Substitutions in a nanobody designed against YgiN

The target was the quinol monooxygenase YgiN from Bacillales.

Target sequence: MSKYSLLGKFTVQEGKRDTLTDILLKAAESMMNLDECQIYLVNISEVELNTVYVYEVWRDEEAHQASLTLEATQTLIKRAKPIITGMERICTLKTVGGKGV

Starting nanobody, numbered sequentially along the chain: QVQLVESGGGLVQPGGSLRLSCAASGFSISFLDMGWYRQAPGKQRELVARFLNDGSTDYADSVKGRFTISGDNAKNTVYLQMNSLKPEDTAVYYCNAESKYIRSRGESNDYWGQGTQVTVSS

This is the structural model for those sequences.
């Protein structure tokens, strides 16, 4: 059964990437017991110094939509909002299989 | 990539109440400036109420004291509570959201729902 995957990008105030990374890693920890979220990876670039990429794999789009209202997601938003300067959904994907899924 | 779905419209008697809902998908409403607009037949679309991403609100003079806009992050939904409705409130009500991404650079991105009809008549 195919999965709903997305790659997102946050841009952050200069000097705040480590702070955002910590916030996102705490959100990833809260996802550990959420079966609907199968992959939640926080990624940084050696070239883009003020960005953080998040790759997520969800059971389906509805599960991802419901996650927006989770307490953990709201906590992430509250802590991240003061330091982010933008966000973008780079792509959404239908994951058809592979290692790790 | 924000999708907006309005609900709650209908036929109501003068003096009555309705609550409109605008469910957002794609992004949390915490990152959006949202609003309600309305358009009566033969008239220009006009702002009714705005709910900004910092929680602040703004209202058209014609609805102040009668309408209340609010957000519920737990449901990713913005509401318009309409009290003391008058025949002149009859219109299609549209939910609007503007993207937070580009606000620091001066560009905005608008998203609109398909609208919900509100009719105030006996």
């Amino acid at each position: 059964m195919s999965k709903y995957s997305l790659l997102g990008k946050f841009t952050v105030q200069e000097g705040k990437r480590d702070t955002l990374t910590d916030i996102l890693l705490k959100a990833a920890e809260s996802m550990m017991n959420l079966d609907e979220c199968q992959i939640y990876l926080v990624n940084i670039s050696e070239v883009e110094l003020n960005t953080v990429y998040v790759y997520e794999v969800w059971r389906d789009e509805e599960a991802h939509q419901a996650s927006l209202t989770l307490e953990a997601t709201q906590t992430l938003i509250k802590r991240a909002k003061p330091i982010i300067t933008g966000m973008e959904r780079i792509c959404t994907l239908k994951t058809v299989g592979g290692k790790g899924v | 990539q924000v999708q907006l779905v309005e609900s709650g419209g209908g036929l109501v008697q003068p003096g009555g109440s309705l609550r409109l809902s605008c469910a957002a998908s794609g992004f949390s409403i915490s990152f959006l400036d949202m609003g309600w607009y309305r358009q009566a037949p033969g008239k220009q679309r006009e702002l009714v109420a705005r709910f900004l991403n910092d929680g602040s609100t703004d209202y058209a003079d014609s609805v102040k004291g009668r309408f209340t806009i609010s957000g519920d992050n737990a449901k990713n939904t913005v509401y318009l509570q309409m009290n003391s409705l008058k025949p002149e409130d009859t219109a299609v009500y549209y939910c609007n959201a503007e993207s937070k991404y580009i606000r620091s650079r001066g560009e905005s991105n608008d998203y609109w729902g398909q609208g919900t009809q509100v009719t105030v008549s006996s």

All structures and binding changes described here were computed, not measured in the lab.

Once Y101S was made, the nanobody was predicted to grip the target far more loosely than the starting sequence did. Y101, in CDR3, had rested against M87 on a target strand, and the mutant could not be placed reliably on the target. The large ring probably supplied a packing surface that serine could not.

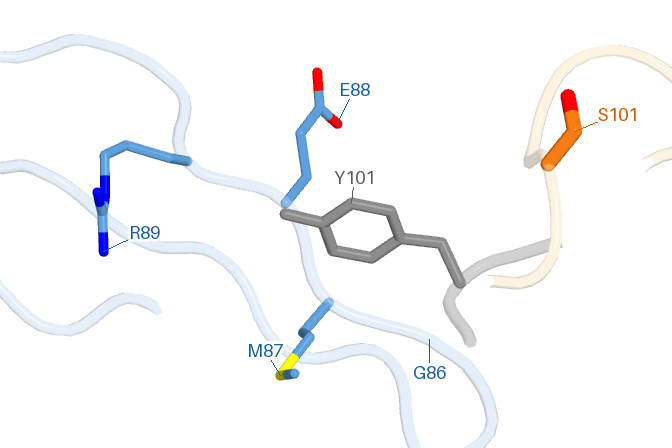
Y101S laid onto the parent's pose near target G86, M87, E88 and R89, with the old side chain gray, the new one orange and target residues blue. Only one of the repeated predictions is pictured each time, with dashes for its possible hydrogen bonds; only those that persist from model to model count as bonds in the text.

For S28A, S30G and F31W together in CDR1, the predicted call was better, and this mutant became the parent sequence. W31 kept phenylalanine's contacts with target I77, K81, I84 and M87 and also reached F10. G30 retained the backbone hydrogen bond to target K81, A28 stayed peripheral, and framework S25 lost contact with target Q65. The larger ring may have filled this mostly hydrophobic patch better, although the substitutions were not tested separately.

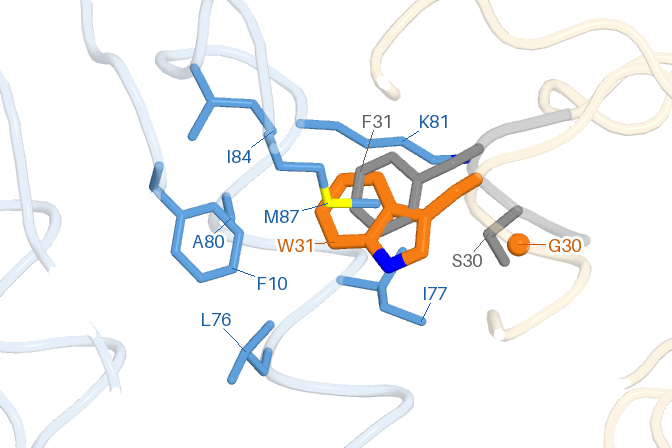
F31W and S30G with target F10, I77, K81, I84 and M87.

Introduced into the parent sequence, G26T produced a predicted loss in binding. This CDR1 position kept its backbone hydrogen bonds to target Q65 and R89, so the contacts did not explain the result. The loop may need a backbone shape that glycine adopts more easily.

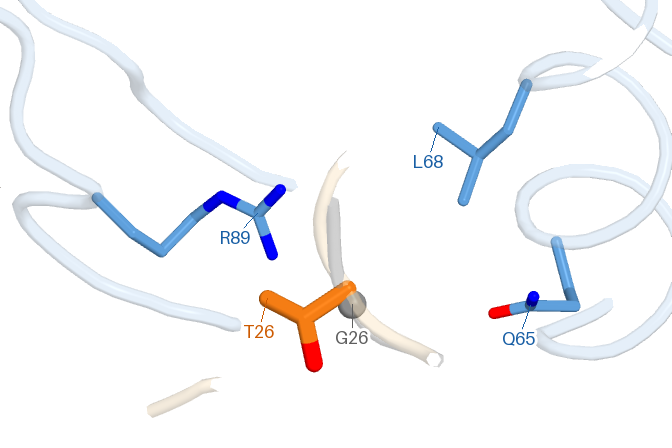
G26T with target Q65, L68 and R89.

The N53D substitution in CDR2 boosted predicted affinity and was carried forward. Asparagine had lain against target K81, hydrogen bonding to it through both backbone and side chain. Aspartate kept the packing and backbone bond while turning the side-chain bond into a salt bridge. Adding a negative charge opposite the lysine, with almost no change in size, likely accounted for the gain.

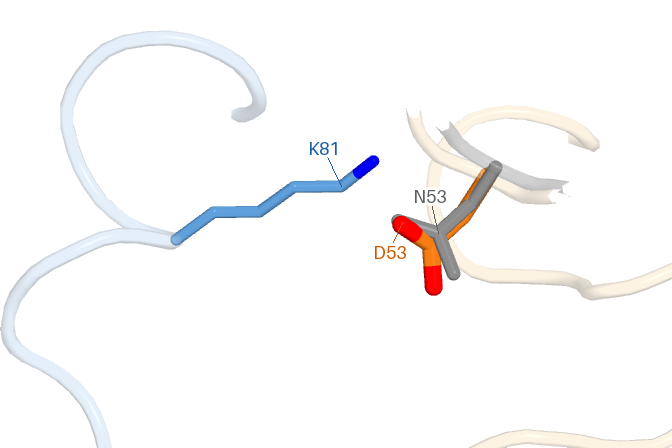
N53D with target K81.

Predicted affinity for the G26L, F27E and R105H mutant fell steeply. No reliable complex emerged. In the parent, G26 had bonded to target Q65 and R89, F27 had lain against target M87 and R89, and R105 in CDR3 had formed a salt bridge with target E88. Lost glycine flexibility, a charge replacing a ring, or histidine's weaker positive charge could each have contributed.

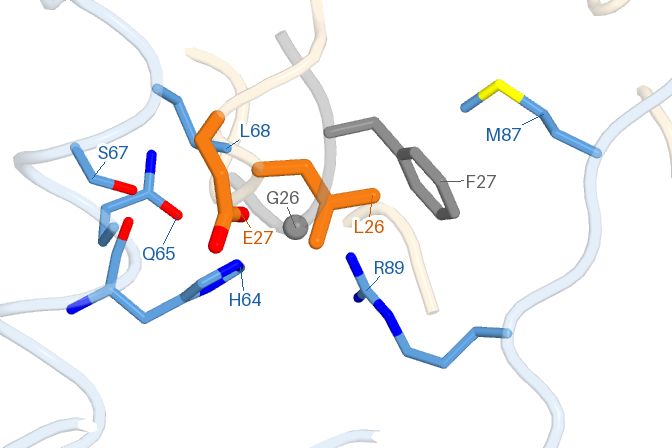
F27E and G26L laid onto the parent's pose near target Q65, L68, M87 and R89.

With W31S, Y101F and R103S, the nanobody was expected to hold the target far more loosely, and its position became uncertain. Serine removed the tryptophan from the hydrophobic patch. In CDR3, Y101 had by now been contacting target K81, I84 and M87, while R103 had touched target G86 and bonded to the T85 backbone. Both had also paired their backbones with M87. CDR1 and CDR3 were thus altered together, and the damage could not be apportioned.

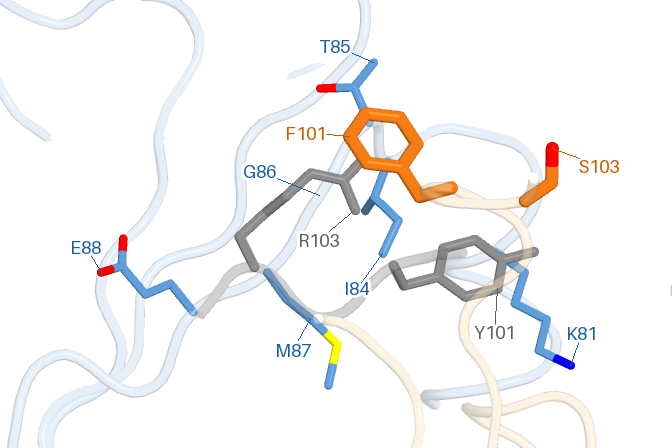
Y101F and R103S laid onto the parent's pose near target K81, I84, T85, G86 and M87.

The computed verdict on D53A, D54N and R105G was worse. A53 kept only the backbone bond to target K81, N54 lost a faint contact with that lysine, and G105 merely grazed target E88. The nanobody's I102 also left target M87. Losing the salt bridges to K81 and E88 was a plausible cause.

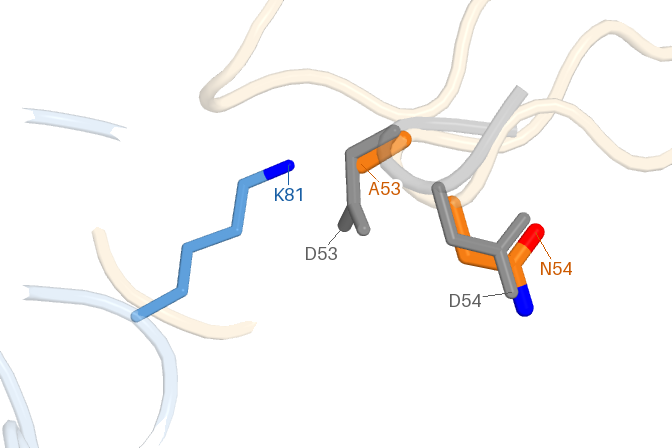
D53A and D54N with target K81.

Placed in the parent sequence, S108R produced no net change in predicted binding and was not kept. Neither serine nor arginine made lasting contact with the target from this CDR3 position, so the added charge apparently had no partner there.

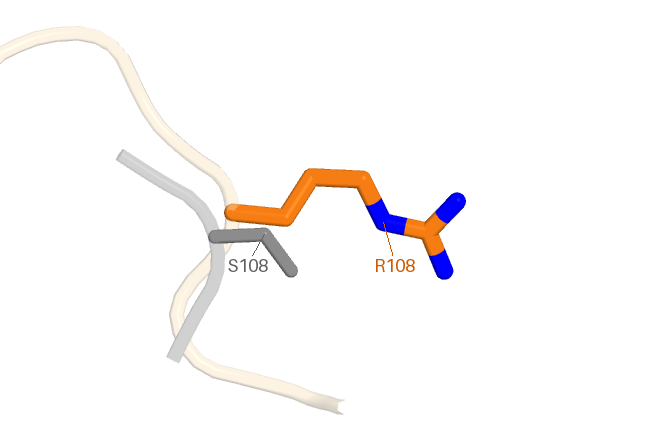
S108R, with no target residue close enough to be drawn.

The G30L substitution left predicted affinity about the same and was also set aside. Leucine kept the backbone bond to target K81 and added packing against the target's Q74, I77 and K78. Framework S25 and N76 gained contacts with target Q65 and T69, respectively, but W31 lost target I84 and framework N73 lost its hold on target Q74. The gains and losses seemed to cancel.

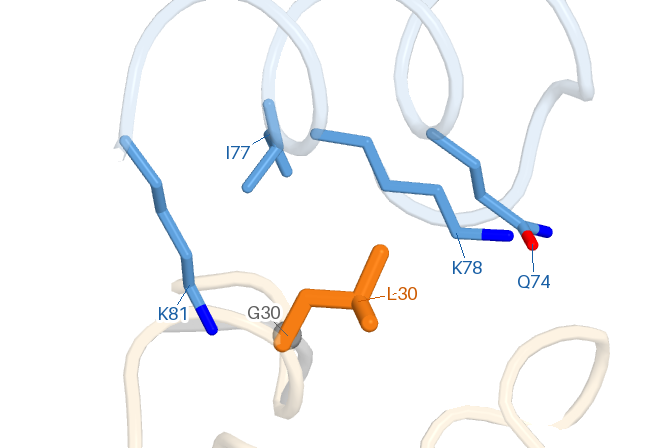
G30L with target Q74, I77, K78 and K81.

Predicted affinity for the Y101F mutant went down. Phenylalanine preserved tyrosine's packing and its backbone bond with target M87, and even added target G86. However, the nanobody's D53 lost its hold on target K81, including the salt bridge. The tyrosine hydroxyl may have helped arrange that neighborhood, though it showed no hydrogen bond of its own to the target.

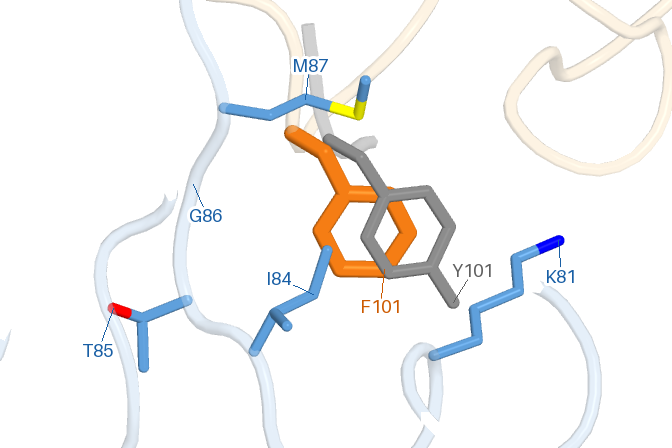
Y101F with target K81, I84, G86 and M87.

Once F27D, G30E and Y101Q were made, the modelled grip was far looser than the parent's, with no dependable binding position. The rings at 27 and 101 had both leaned on target M87, and G30 had bonded to target K81 through its backbone. Polar replacements for the rings probably suited the methionine poorly, although a role for E30 could not be excluded.

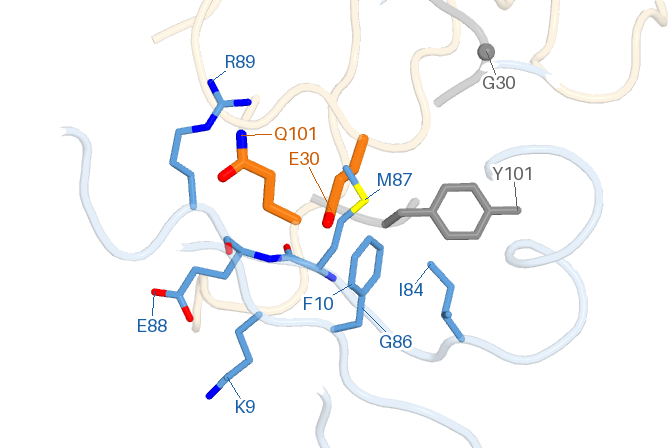
Y101Q and G30E laid onto the parent's pose near target F10, I84, G86 and M87.

For W31L, Y101T and R103N, the prediction was worse. L31 still reached target F10, I84 and M87 but not I77 or K81. T101 lay only against target G86, and N103 had no stable contact, so the backbone pairing with M87 disappeared. F27 lost target R89, and D53's hold on K81 loosened. New contacts from the nanobody's Q1 to target Y4 and E61, and from V2 to R89, apparently did not compensate.

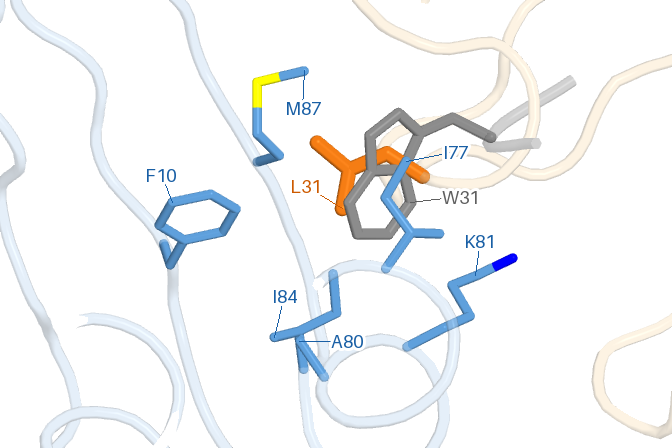
W31L with target F10, I77, K81, I84 and M87.

Introduced together, M34I in CDR1, L52Y in CDR2 and S108R produced a predicted gain in binding, giving a new parent sequence. None of these positions made lasting target contact before or after, but R105 gained a backbone hydrogen bond to target E88. The effect was probably indirect, perhaps through loop positioning. Since S108R alone had been neutral, the gain likely required at least one of the other substitutions.

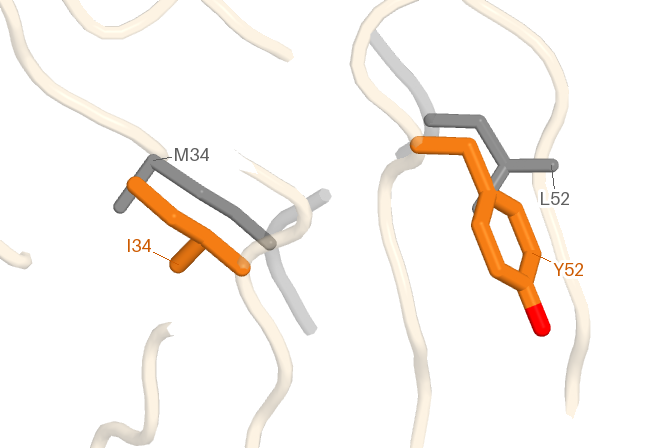
M34I and L52Y, with no target residue close enough to be drawn.

The combination of G26Y, Y101Q and S104K severely compromised predicted affinity. Y26 kept glycine's backbone bonds and added packing against target T92. Q101 retained target I84 and the backbone bond with M87 but no longer packed against K81 or M87. In CDR3, K104 lost serine's faint contact with target E88 despite its opposite charge, and R105 lost its bond there. The decline was consistent with the earlier losses on replacing G26 or Y101 alone.

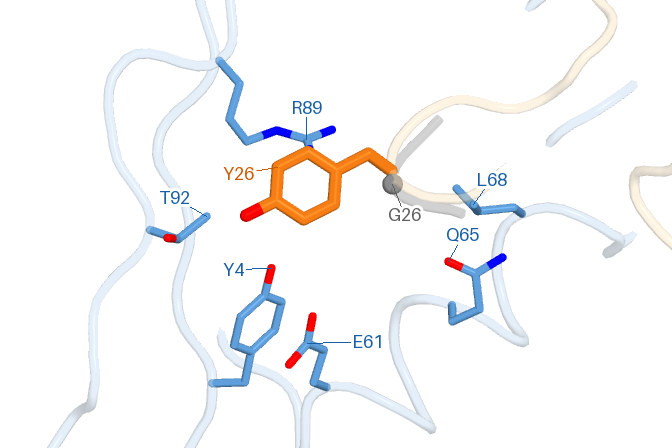
G26Y with target Q65, L68, R89 and T92.

Predicted affinity for the F27Y, D53Y and R103N mutant dropped sharply. Y27 kept target M87 but lost R89, and Y53 still lay against target K81 but could not form a salt bridge. Both N103 and Y101 lost the backbone pairing with M87, and Y101 traded K81 for target G86. S104 bonded to target E88 in place of R105. The missing charge and the shifted CDR3 probably both mattered.

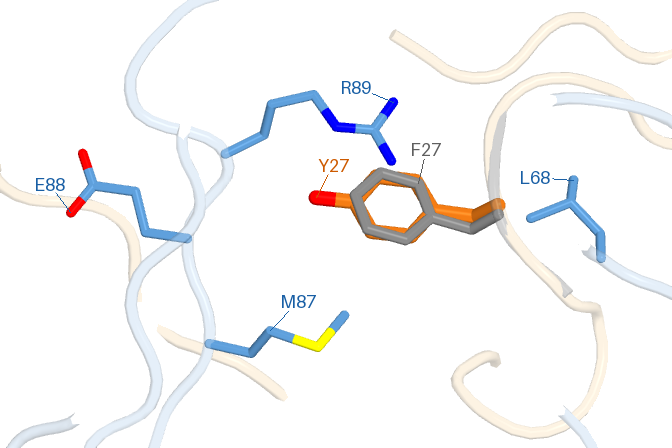
F27Y with target L68, M87, E88 and R89.

With F27Y, W31V and G106D, the nanobody was predicted to grip more loosely than its parent. This time Y27 kept both target M87 and R89, whereas V31 retained only I77 from tryptophan's patch. D106, in CDR3, lost glycine's light touch on target E88, R105 lost its bond there, and D53 no longer packed against target K81. The small valine was a likely cause, and repulsion between D106 and E88 may have added to it.

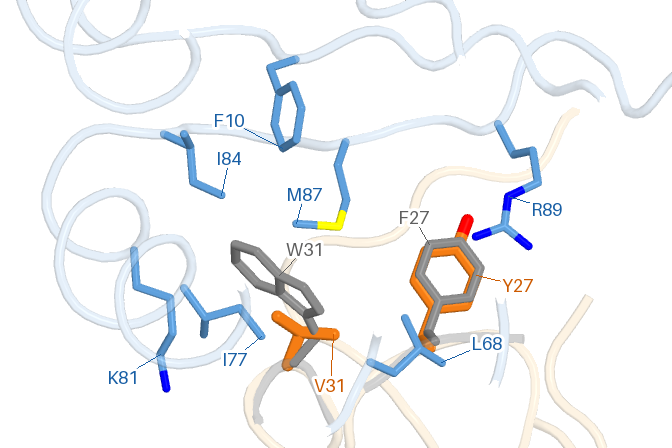
W31V and F27Y with target F10, I77, K81, I84, M87 and R89.

For G30S, W31F and R103S, the predicted call was far worse. Restoring the starting residues at 30 and 31 gave up target F10 and recovered the S25 contact with target Q65. S103 kept the backbone pairing with target M87, but I102 lost its contact with that residue, and the bonds from N73 to target Q74 and from R105 to target E88 disappeared. Tryptophan's reach and arginine's support of CDR3 may both have been missed.

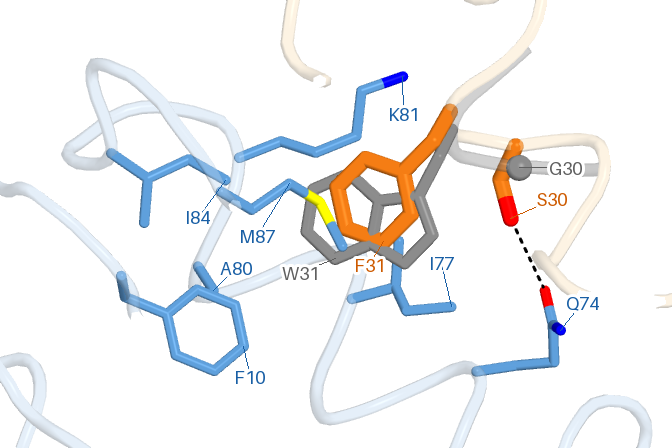
W31F and G30S with target F10, I77, K81, I84 and M87.

The best design overall carried S28A, S30G, F31W, M34I, L52Y, N53D and S108R. It was predicted to bind far better than the starting nanobody, with a confidently modelled interface.

Final sequence: QVQLVESGGGLVQPGGSLRLSCAASGFAIGWLDIGWYRQAPGKQRELVARFYDDGSTDYADSVKGRFTISGDNAKNTVYLQMNSLKPEDTAVYYCNAESKYIRSRGERNDYWGQGTQVTVSS

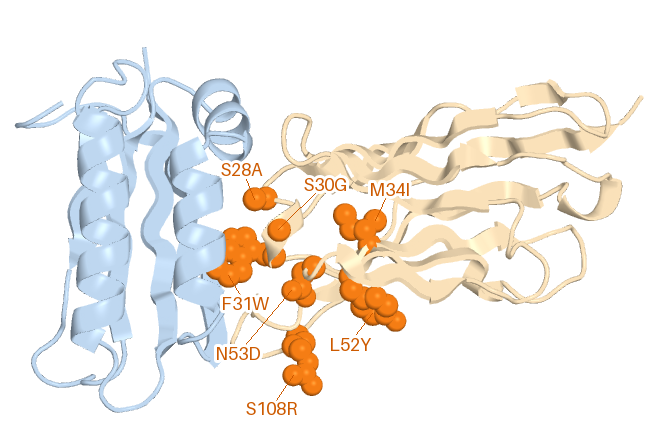
The final complex, with the target pale blue, the nanobody pale orange and side chains that differ from the start as orange spheres.

The predictions favored aromatic side chains around the target's M87: phenylalanine at nanobody position 27, reaching target R89; tryptophan at 31, spanning target F10, I77, K81 and I84; and tyrosine at 101, where even phenylalanine fell short. They also favored aspartate at 53, opposite target K81. Backbone bonds completed the interface, from the nanobody's A24 and G26 to target Q65, G26 to R89, G30 to K81, Y101 and R103 to M87, and R105 to E88, alongside N73's side-chain bond to Q74. Position 30 tolerated leucine, and I34, Y52 and R108 helped as a group without steady target contact.

The predictions argued against replacing the nanobody's G26 or Y101 and, with less certainty because those changes came in combinations, against shrinking W31, making position 27 acidic, or removing the charges at 53, 103 and 105.